The starting design is a 120-residue nanobody for which modelling finds no settled position on its target, the UPF0102 protein HBZC1_16330 from Campylobacterales.

Target sequence, possibly one domain of the protein: MSYAKGFLAEEIACAFLSAQGCVILARNFCCRYGEIDIIALKEEVLHFVEVKSRTHAEPLYAITPAKLGKIHQSIQVFLQENPMPYDFCIDALVIRGALGRHTLEWLENIGF

Starting nanobody: QVQLVESGGGLVQAGGSLRLSCAASGSNFRVDAMGWYRQAPGKQRELVAAITSSGRIKYGDFVKGRFTISRGNAKNTVYLQMNSLSVEDTAVYYCAAVIRLGGGPVSFYWGQGTQVTVSS

This is the structural model for those sequences.
């Protein structure tokens, strides 16, 4: 159930990012520290994107320092395996509402 | 398919210079970035220099102004001018590229590597 729902949200996210000029490099990159939902390249910057699904009224919570640390560790694993010479940022892509009637908000560079 | 073809490695005395060349060849591709990495015995592969399609340049910290990366007119060739070489620069130097195939997938490619040996 939740996997199939998450998969559709990620398909929507990838389509949106592609329409914004991104090239999708990886989806669901997993390592011992965690998972990165989407890794994309745009204008010579690597975007490590977390996809969040929310109701229309549900507030967006900040990423905790502990979670941000896990994301950074996962980024280092990716870069050790794929030593691309680009700067990077951590983003959130928030999908609100039911699929088909949803809105998308791309929050770039939300990690330090 | 895309191949990276390297040349210019060899043996040189400390204080000397070498020029490395690498060309990407194949069909229906675009180079998004190109550069050089090196690996000395017992060490991990590390960035030496890279240049992107927009002309941004990045050097490894150890370069300290001694090396200069440049790009050929067609943007499929990269050169590394290495000056003031020392024994610590002895390594296998790998050409590397970020390549977009047919406007679709982007992948990271390695060359076979060329040995640079600096004698004292």
């Amino acid at each position: 159930m939740s996997y199939a729902k998450g998969f559709l949200a990620e398909e929507i996210a990838c389509a949106f990012l592609s329409a914004q000029g991104c090239v999708i490099l990886a989806r669901n990159f997993c390592c011992r520290y965690g998972e990165i939902d989407i890794i994309a390249l745009k204008e010579e910057v690597l975007h490590f994107v977390e996809v969040k699904s929310r109701t229309h009224a549900e507030p967006l919570y900040a990423i905790t320092p502990a979670k941000l640390g896990k994301i950074h560790q996962s980024i280092q694993v990716f870069l050790q395996e794929n030593p691309m010479p680009y700067d990077f940022c951590i983003d959130a892509l928030v999908i609100r509402g039911a699929l088909g009637r949803h809105t998308l908000e791309w929050l770039e560079n939300i990690g330090f | 398919q895309v191949q990276l073809v390297e040349s210019g490695g060899g043996l040189v005395q400390a204080g000397g210079s070498l020029r490395l060349s690498c060309a990407a060849s194949g069909s229906n591709f675009r180079v998004d970035a190109m550069g050089w990495y090196r690996q000395a015995p017992g060490k991990q592969r590390e960035l030496v220099a890279a240049i992107t399609s927009s002309g941004r340049i990045k050097y490894g910290d150890f370069v300290k102004g001694r090396f200069t990366i440049s790009r050929g007119n067609a943007k499929n060739t990269v050169y590394l001018q290495m000056n003031s070489l020392s024994v610590e620069d002895t390594a296998v130097y790998y050409c590397a590229a970020v390549i977009r195939l047919g406007g679709g997938p982007v992948s990271f490619y390695w060359g076979q590597g060329t040995q640079v040996t600096v004698s004292s």

All structures and changes in binding described here are computed, and none is an experimental measurement. Residues are numbered sequentially along each chain, without an antibody numbering scheme. Each variant is built on and compared with the best design so far, called the template.

## Variant 1: D32Y

The binder's D32 lies in CDR1 and has no reliably assigned contacts. What happens with D32Y?

Prediction: The variant ranks better and becomes the template. The nanobody now takes a defined position, with a backbone hydrogen bond between Y32 and target Y86. Replacing a small acid with an aromatic ring may help the loop settle, though a backbone bond alone does not explain a preference for tyrosine.

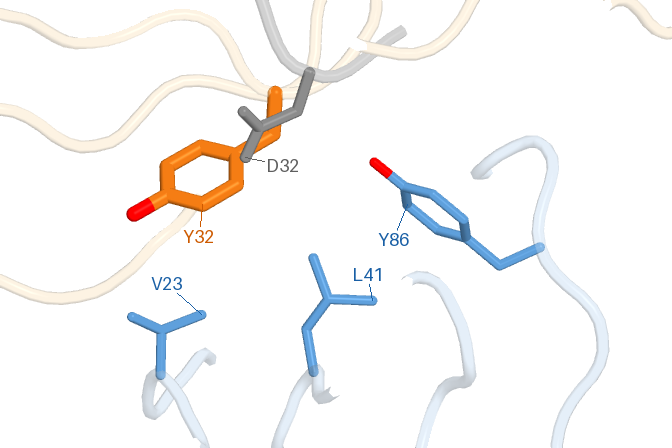
D32Y near target V23, L41 and Y86, with the old side chain in gray, the new one in orange and target residues in blue. These views use one predicted model apiece and draw its polar contacts as dashes; the text follows the consensus of the predictions, so the two can differ.

## Variant 2: V98I/P105F

In the binder's CDR3, V98 rests against target M84 and Y86, and P105 against target L25. How does enlarging both with V98I/P105F turn out?

Prediction: The pair is predicted to destabilize the complex severely, and the nanobody can no longer be placed reliably. The extra bulk may crowd these hydrophobic contacts, or losing proline may loosen the loop. Neither mutation can be singled out.

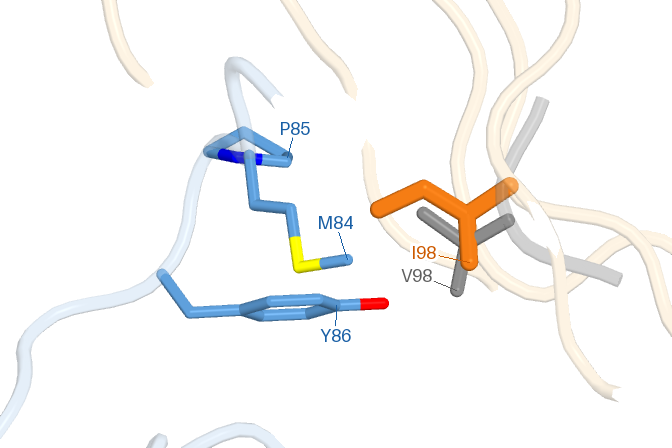
V98I with target M84, P85 and Y86.

## Variant 3: A50L/F108M

Binder A50 in CDR2 meets target P85, while F108 in CDR3 lies along target N82, P83 and M84. What does A50L/F108M do?

Prediction: The predicted effect is strongly negative, and no dependable pose remains. Leucine may be too large for the space that alanine's methyl group fills beside target P85, but this variant cannot separate that from the loss of the aromatic ring.

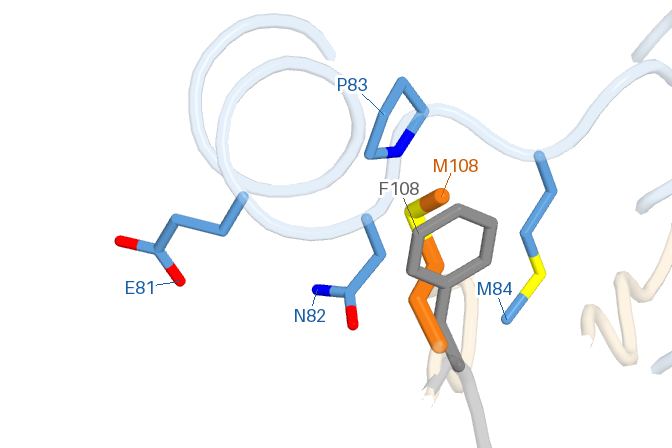
F108M overlaid on the template's pose, with target E81, N82, P83 and M84.

## Variant 4: A33Y

The binder's A33, in CDR1, only grazes target P85 and Y86. What follows from A33Y?

Prediction: Predicted binding is greatly reduced, and the binder's position becomes uncertain. A light contact need not mean there is spare room, and a tyrosine ring probably does not fit here.

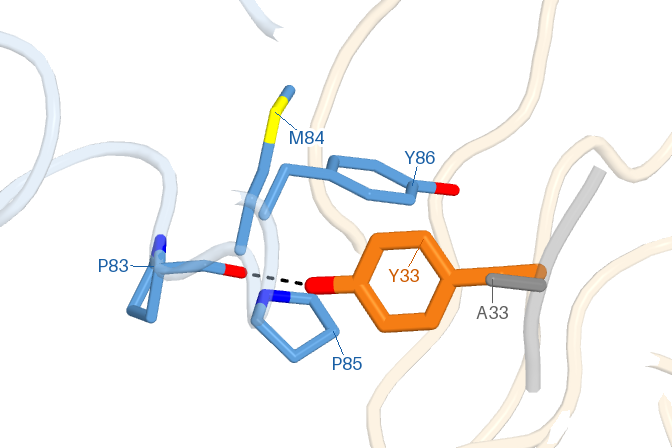
A33Y with target P83, M84, P85 and Y86.

## Variant 5: S53G

Binder S53, in CDR2, makes marginal contact with target E44. How does S53G compare?

Prediction: It ranks worse, with no clear placement on the target. Glycine removes a hydroxyl near the acid and frees the backbone, either of which could unsettle CDR2.

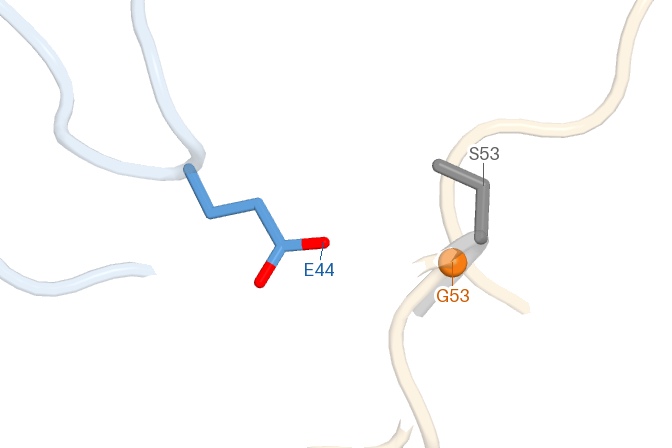
S53G with target E44.

## Variant 6: R56H/V106I

Binder R56 in CDR2 forms a salt bridge with target E44, and V106 in CDR3 sits against target V23 and L25. What is the effect of R56H/V106I?

Prediction: This variant ranks far worse, and its contacts cannot be assigned. Histidine is shorter than arginine and mostly uncharged, so loss of the salt bridge is a plausible cause, although isoleucine may contribute.

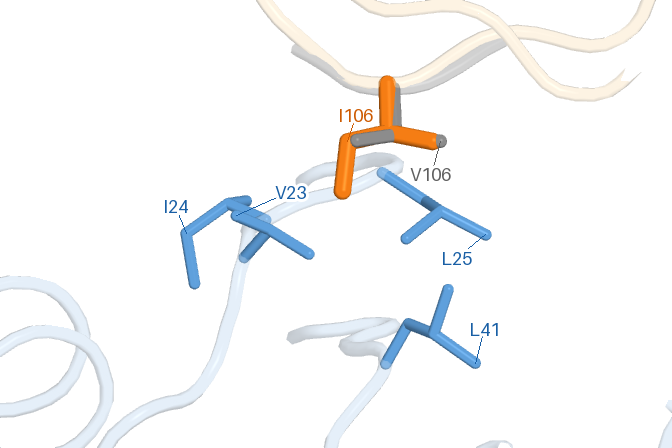
V106I overlaid on the template's pose, with target V23, I24, L25 and L41.

## Variant 7: V98T

The binder's V98 contacts target M84 and Y86. What happens with V98T, which replaces a methyl group with a hydroxyl?

Prediction: The mutation is predicted to destabilize the complex greatly, leaving no defined pose. Threonine has nearly the shape of valine, so the likely cost is a polar group pressed against a nonpolar surface.

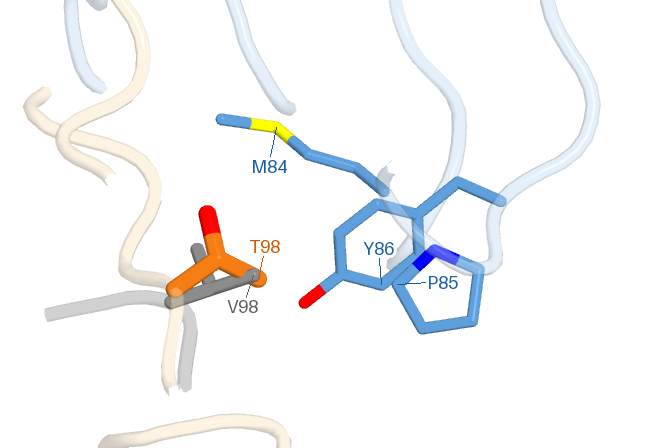
V98T overlaid on the template's pose, with target M84, P85 and Y86.

## Variant 8: R56L/V106W

Binder R56 pairs with target E44, and binder V106 touches target V23 and L25. How does R56L/V106W fare?

Prediction: Predicted binding is sharply reduced, and the model gives no trustworthy arrangement. Leucine cannot form a salt bridge, and tryptophan may overfill the hydrophobic patch. Both variants lacking R56 do poorly, but both also alter position 106, so the cause stays open.

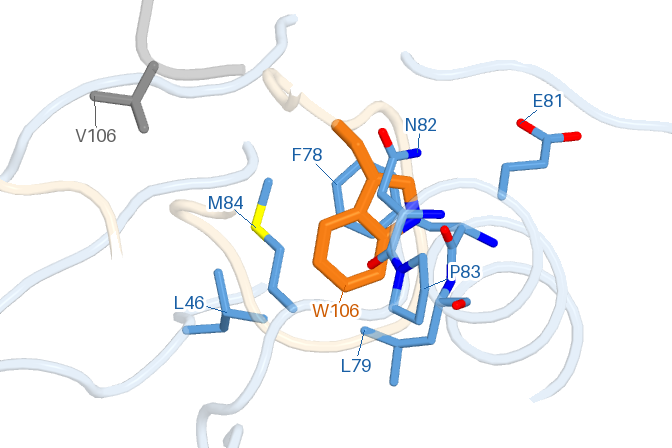
V106W overlaid on the template's pose, with target L46, F78, L79, E81, N82, P83 and M84.

## Variant 9: Y32I/F108Y

Binder Y32 shares a backbone hydrogen bond with target Y86, and binder F108 covers target N82, P83 and M84. What comes of Y32I/F108Y?

Prediction: The predicted effect is large and negative, and the nanobody loses its defined position. Isoleucine, branched close to the backbone, could distort CDR1, or the added hydroxyl at 108 could lack room or a partner. The template still carries only D32Y.

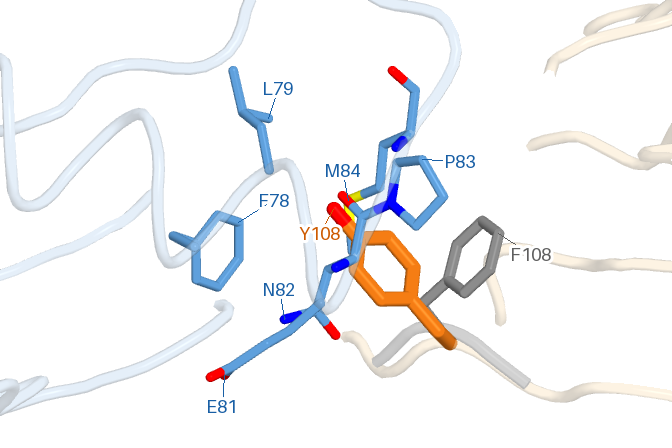
F108Y overlaid on the template's pose, with target F78, L79, E81, N82, P83 and M84.

## Variant 10: S54R/F108M

Binder S54 in CDR2 hydrogen-bonds to target E44, partly through backbone atoms, and binder F108 lies along target N82, P83 and M84. What does S54R/F108M do?

Prediction: Predicted binding is improved, and both mutations enter the template. R54 keeps the backbone bond and lies against target E43 and E44, where a positive charge should be welcome. M108 touches the same residues as phenylalanine did. The credit cannot be divided, but methionine is tolerated here, which points to A50L as the likelier problem in variant 3.

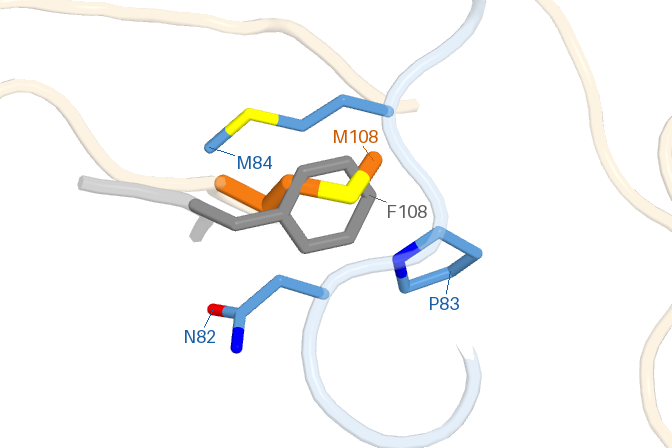
F108M with target N82, P83 and M84.

## Variant 11: K58R/V106L

Binder K58 in CDR2 only brushes target P85, Y86 and D87, while binder V106 meets target V23 and L25. How does K58R/V106L compare?

Prediction: The pair is predicted to stabilize the complex and is carried forward. R58 leans on target Y86 and forms a salt bridge with target D87. L106 reaches target L41 as well as V23 and L25, and binder P105 regains contact with target L25. Both new side chains seem to benefit from longer reach, though neither is tested alone.

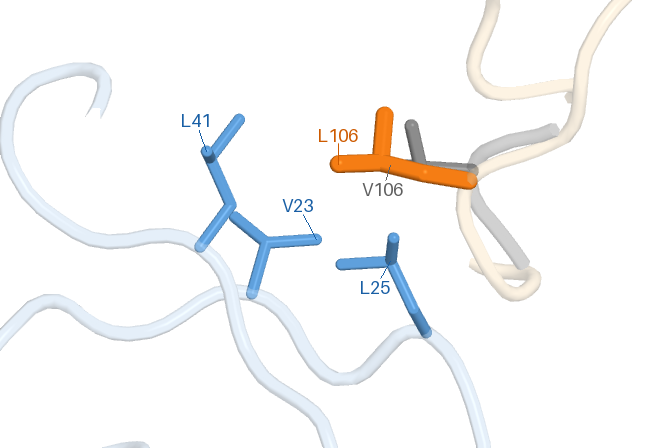
V106L with target V23, L25 and L41.

## Variant 12: Y32D

Binder Y32 still has its backbone hydrogen bond with target Y86. What happens when Y32D restores the starting residue?

Prediction: Predicted binding is essentially unchanged, and the template keeps Y32. D32 only skims target L41, E44 and Y86. Binder A33 settles onto target P85 and Y86, and binder T52 onto Y86, while binder P105 leaves target L25 and binder L106 leaves target V23 and L41. These shifts may cancel, and the mutations added since variant 1 appear to make tyrosine dispensable.

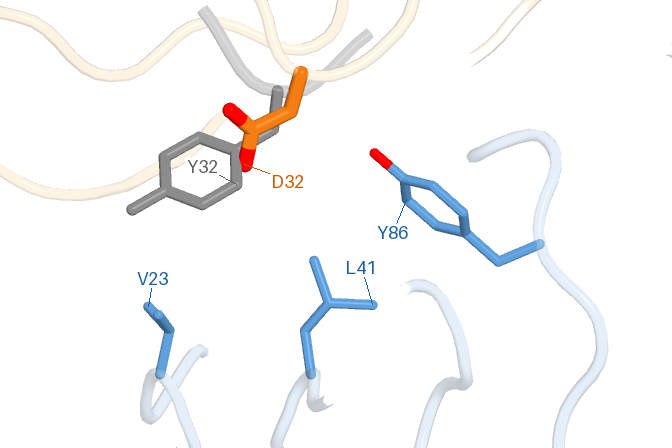
Y32D with target V23, L41 and Y86.

## Variant 13: R58I/S107W

Binder R58 engages target Y86 and D87, and S107 in CDR3 is just within reach of target M84. What is the result of R58I/S107W?

Prediction: The variant ranks much worse and cannot be positioned with confidence. Isoleucine has no charge to pair with target D87, and tryptophan may disrupt CDR3. Either could account for the drop.

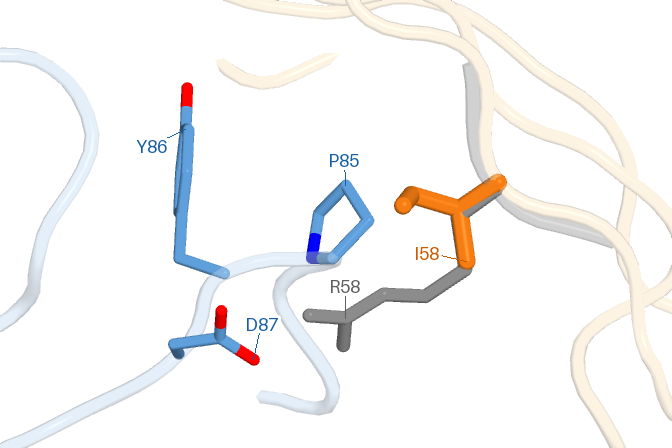
R58I overlaid on the template's pose, with target P85, Y86 and D87.

## Variant 14: S53N

In the current template, binder S53 hydrogen-bonds to target E44. How does S53N turn out?

Prediction: The predicted effect is strongly negative. N53 hardly contacts E44, binder R56 loses its salt bridge to that acid, and target Y86 loses both its bond with binder Y32 and its contact with binder R58. The larger amide probably shifts CDR2 enough to disturb the wider interface.

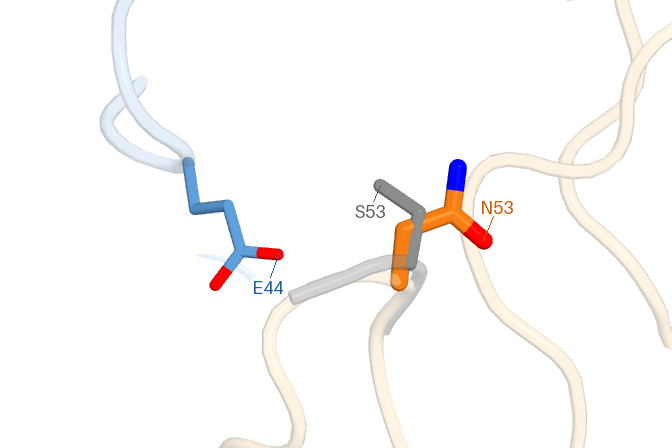
S53N with target E44.

## Variant 15: Y32D/S53N

Binder Y32 and S53 hydrogen-bond with target Y86 and E44, respectively. What does the combination Y32D/S53N do?

Prediction: It ranks about level with the template, which is retained. N53 makes a backbone hydrogen bond with target E44, and D32 lightly touches target L41, E44 and Y86. Binder A33 again gains target P85 and Y86, and binder T52 gains Y86. Binder R58, R100 and P105 lose contact with target Y86, V23 and L25, respectively. Y32D thus offsets the predicted cost of S53N, perhaps by letting the nanobody sit a little differently.

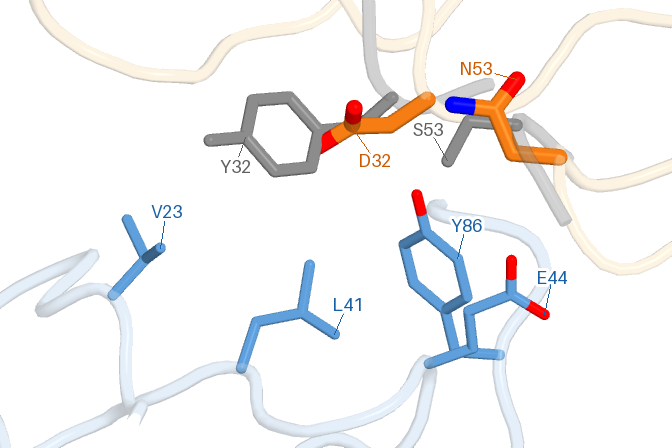
Y32D/S53N with target V23, L41, E44 and Y86.

## Variant 16: P105T

Binder P105 in CDR3 rests on L25, in a strand of the target. What is the effect of P105T?

Prediction: The mutation is predicted to stabilize the complex and joins the template. T105 contacts target I24 as well as L25. Removing the proline ring may let CDR3 lie more comfortably along the strand, where binder L106 and target I24 share a backbone-to-backbone hydrogen bond in this model.

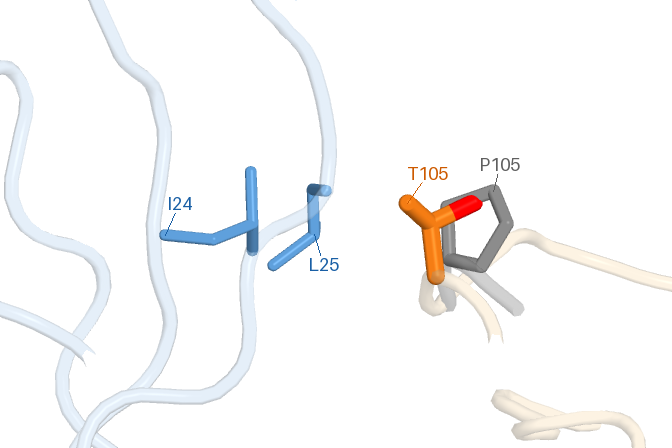
P105T with target I24 and L25.

## The final design

The best design is variant 16, which carries D32Y/S54R/K58R/P105T/V106L/F108M. It ranks far better than the start, and its interface is predicted with confidence.

Final nanobody: QVQLVESGGGLVQAGGSLRLSCAASGSNFRVYAMGWYRQAPGKQRELVAAITSRGRIRYGDFVKGRFTISRGNAKNTVYLQMNSLSVEDTAVYYCAAVIRLGGGTLSMYWGQGTQVTVSS

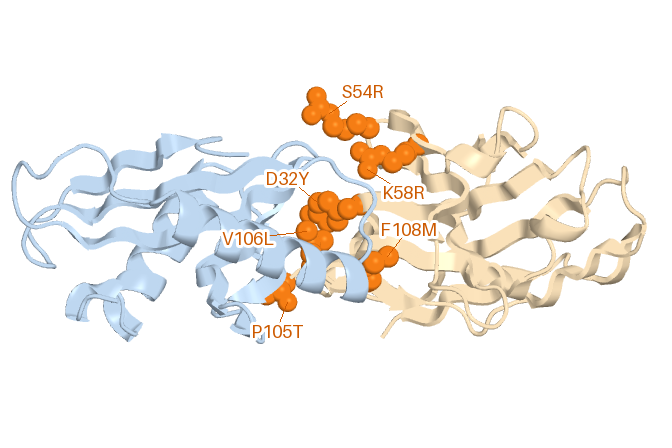
The whole final complex, with the target in pale blue, the binder in pale orange and side chains that differ from the start as orange spheres.

## What does this target want from a binder?

At the target's acidic loop residues, the predictions favor a CDR2 rich in arginine and small hydroxyl side chains. Binder T52, S53 and R54 hydrogen-bond with target E44, while binder R56 and R58 form salt bridges with target E44 and D87, respectively.

Along the target loop from N82 to Y86, they favor closely fitted nonpolar residues: alanine at binder positions 33 and 50, valine at 98, and methionine or phenylalanine at 108. Framework Y37 and W110, never varied, also contact target P83. Binder Y32 helps at first but matters little in the later template.

On the hydrophobic strand surface of target V23, I24, L25 and L41, the favored CDR3 presents R100, threonine at 105 and leucine at 106.

The predictions disfavor a large ring at binder position 33, a polar group at 98, and glycine or asparagine at 53 while Y32 is present. With less certainty, because the mutations come in pairs, they also argue against removing arginine from 56 or 58, enlarging 50 or 98, and placing bulky aromatic side chains at 105 to 107.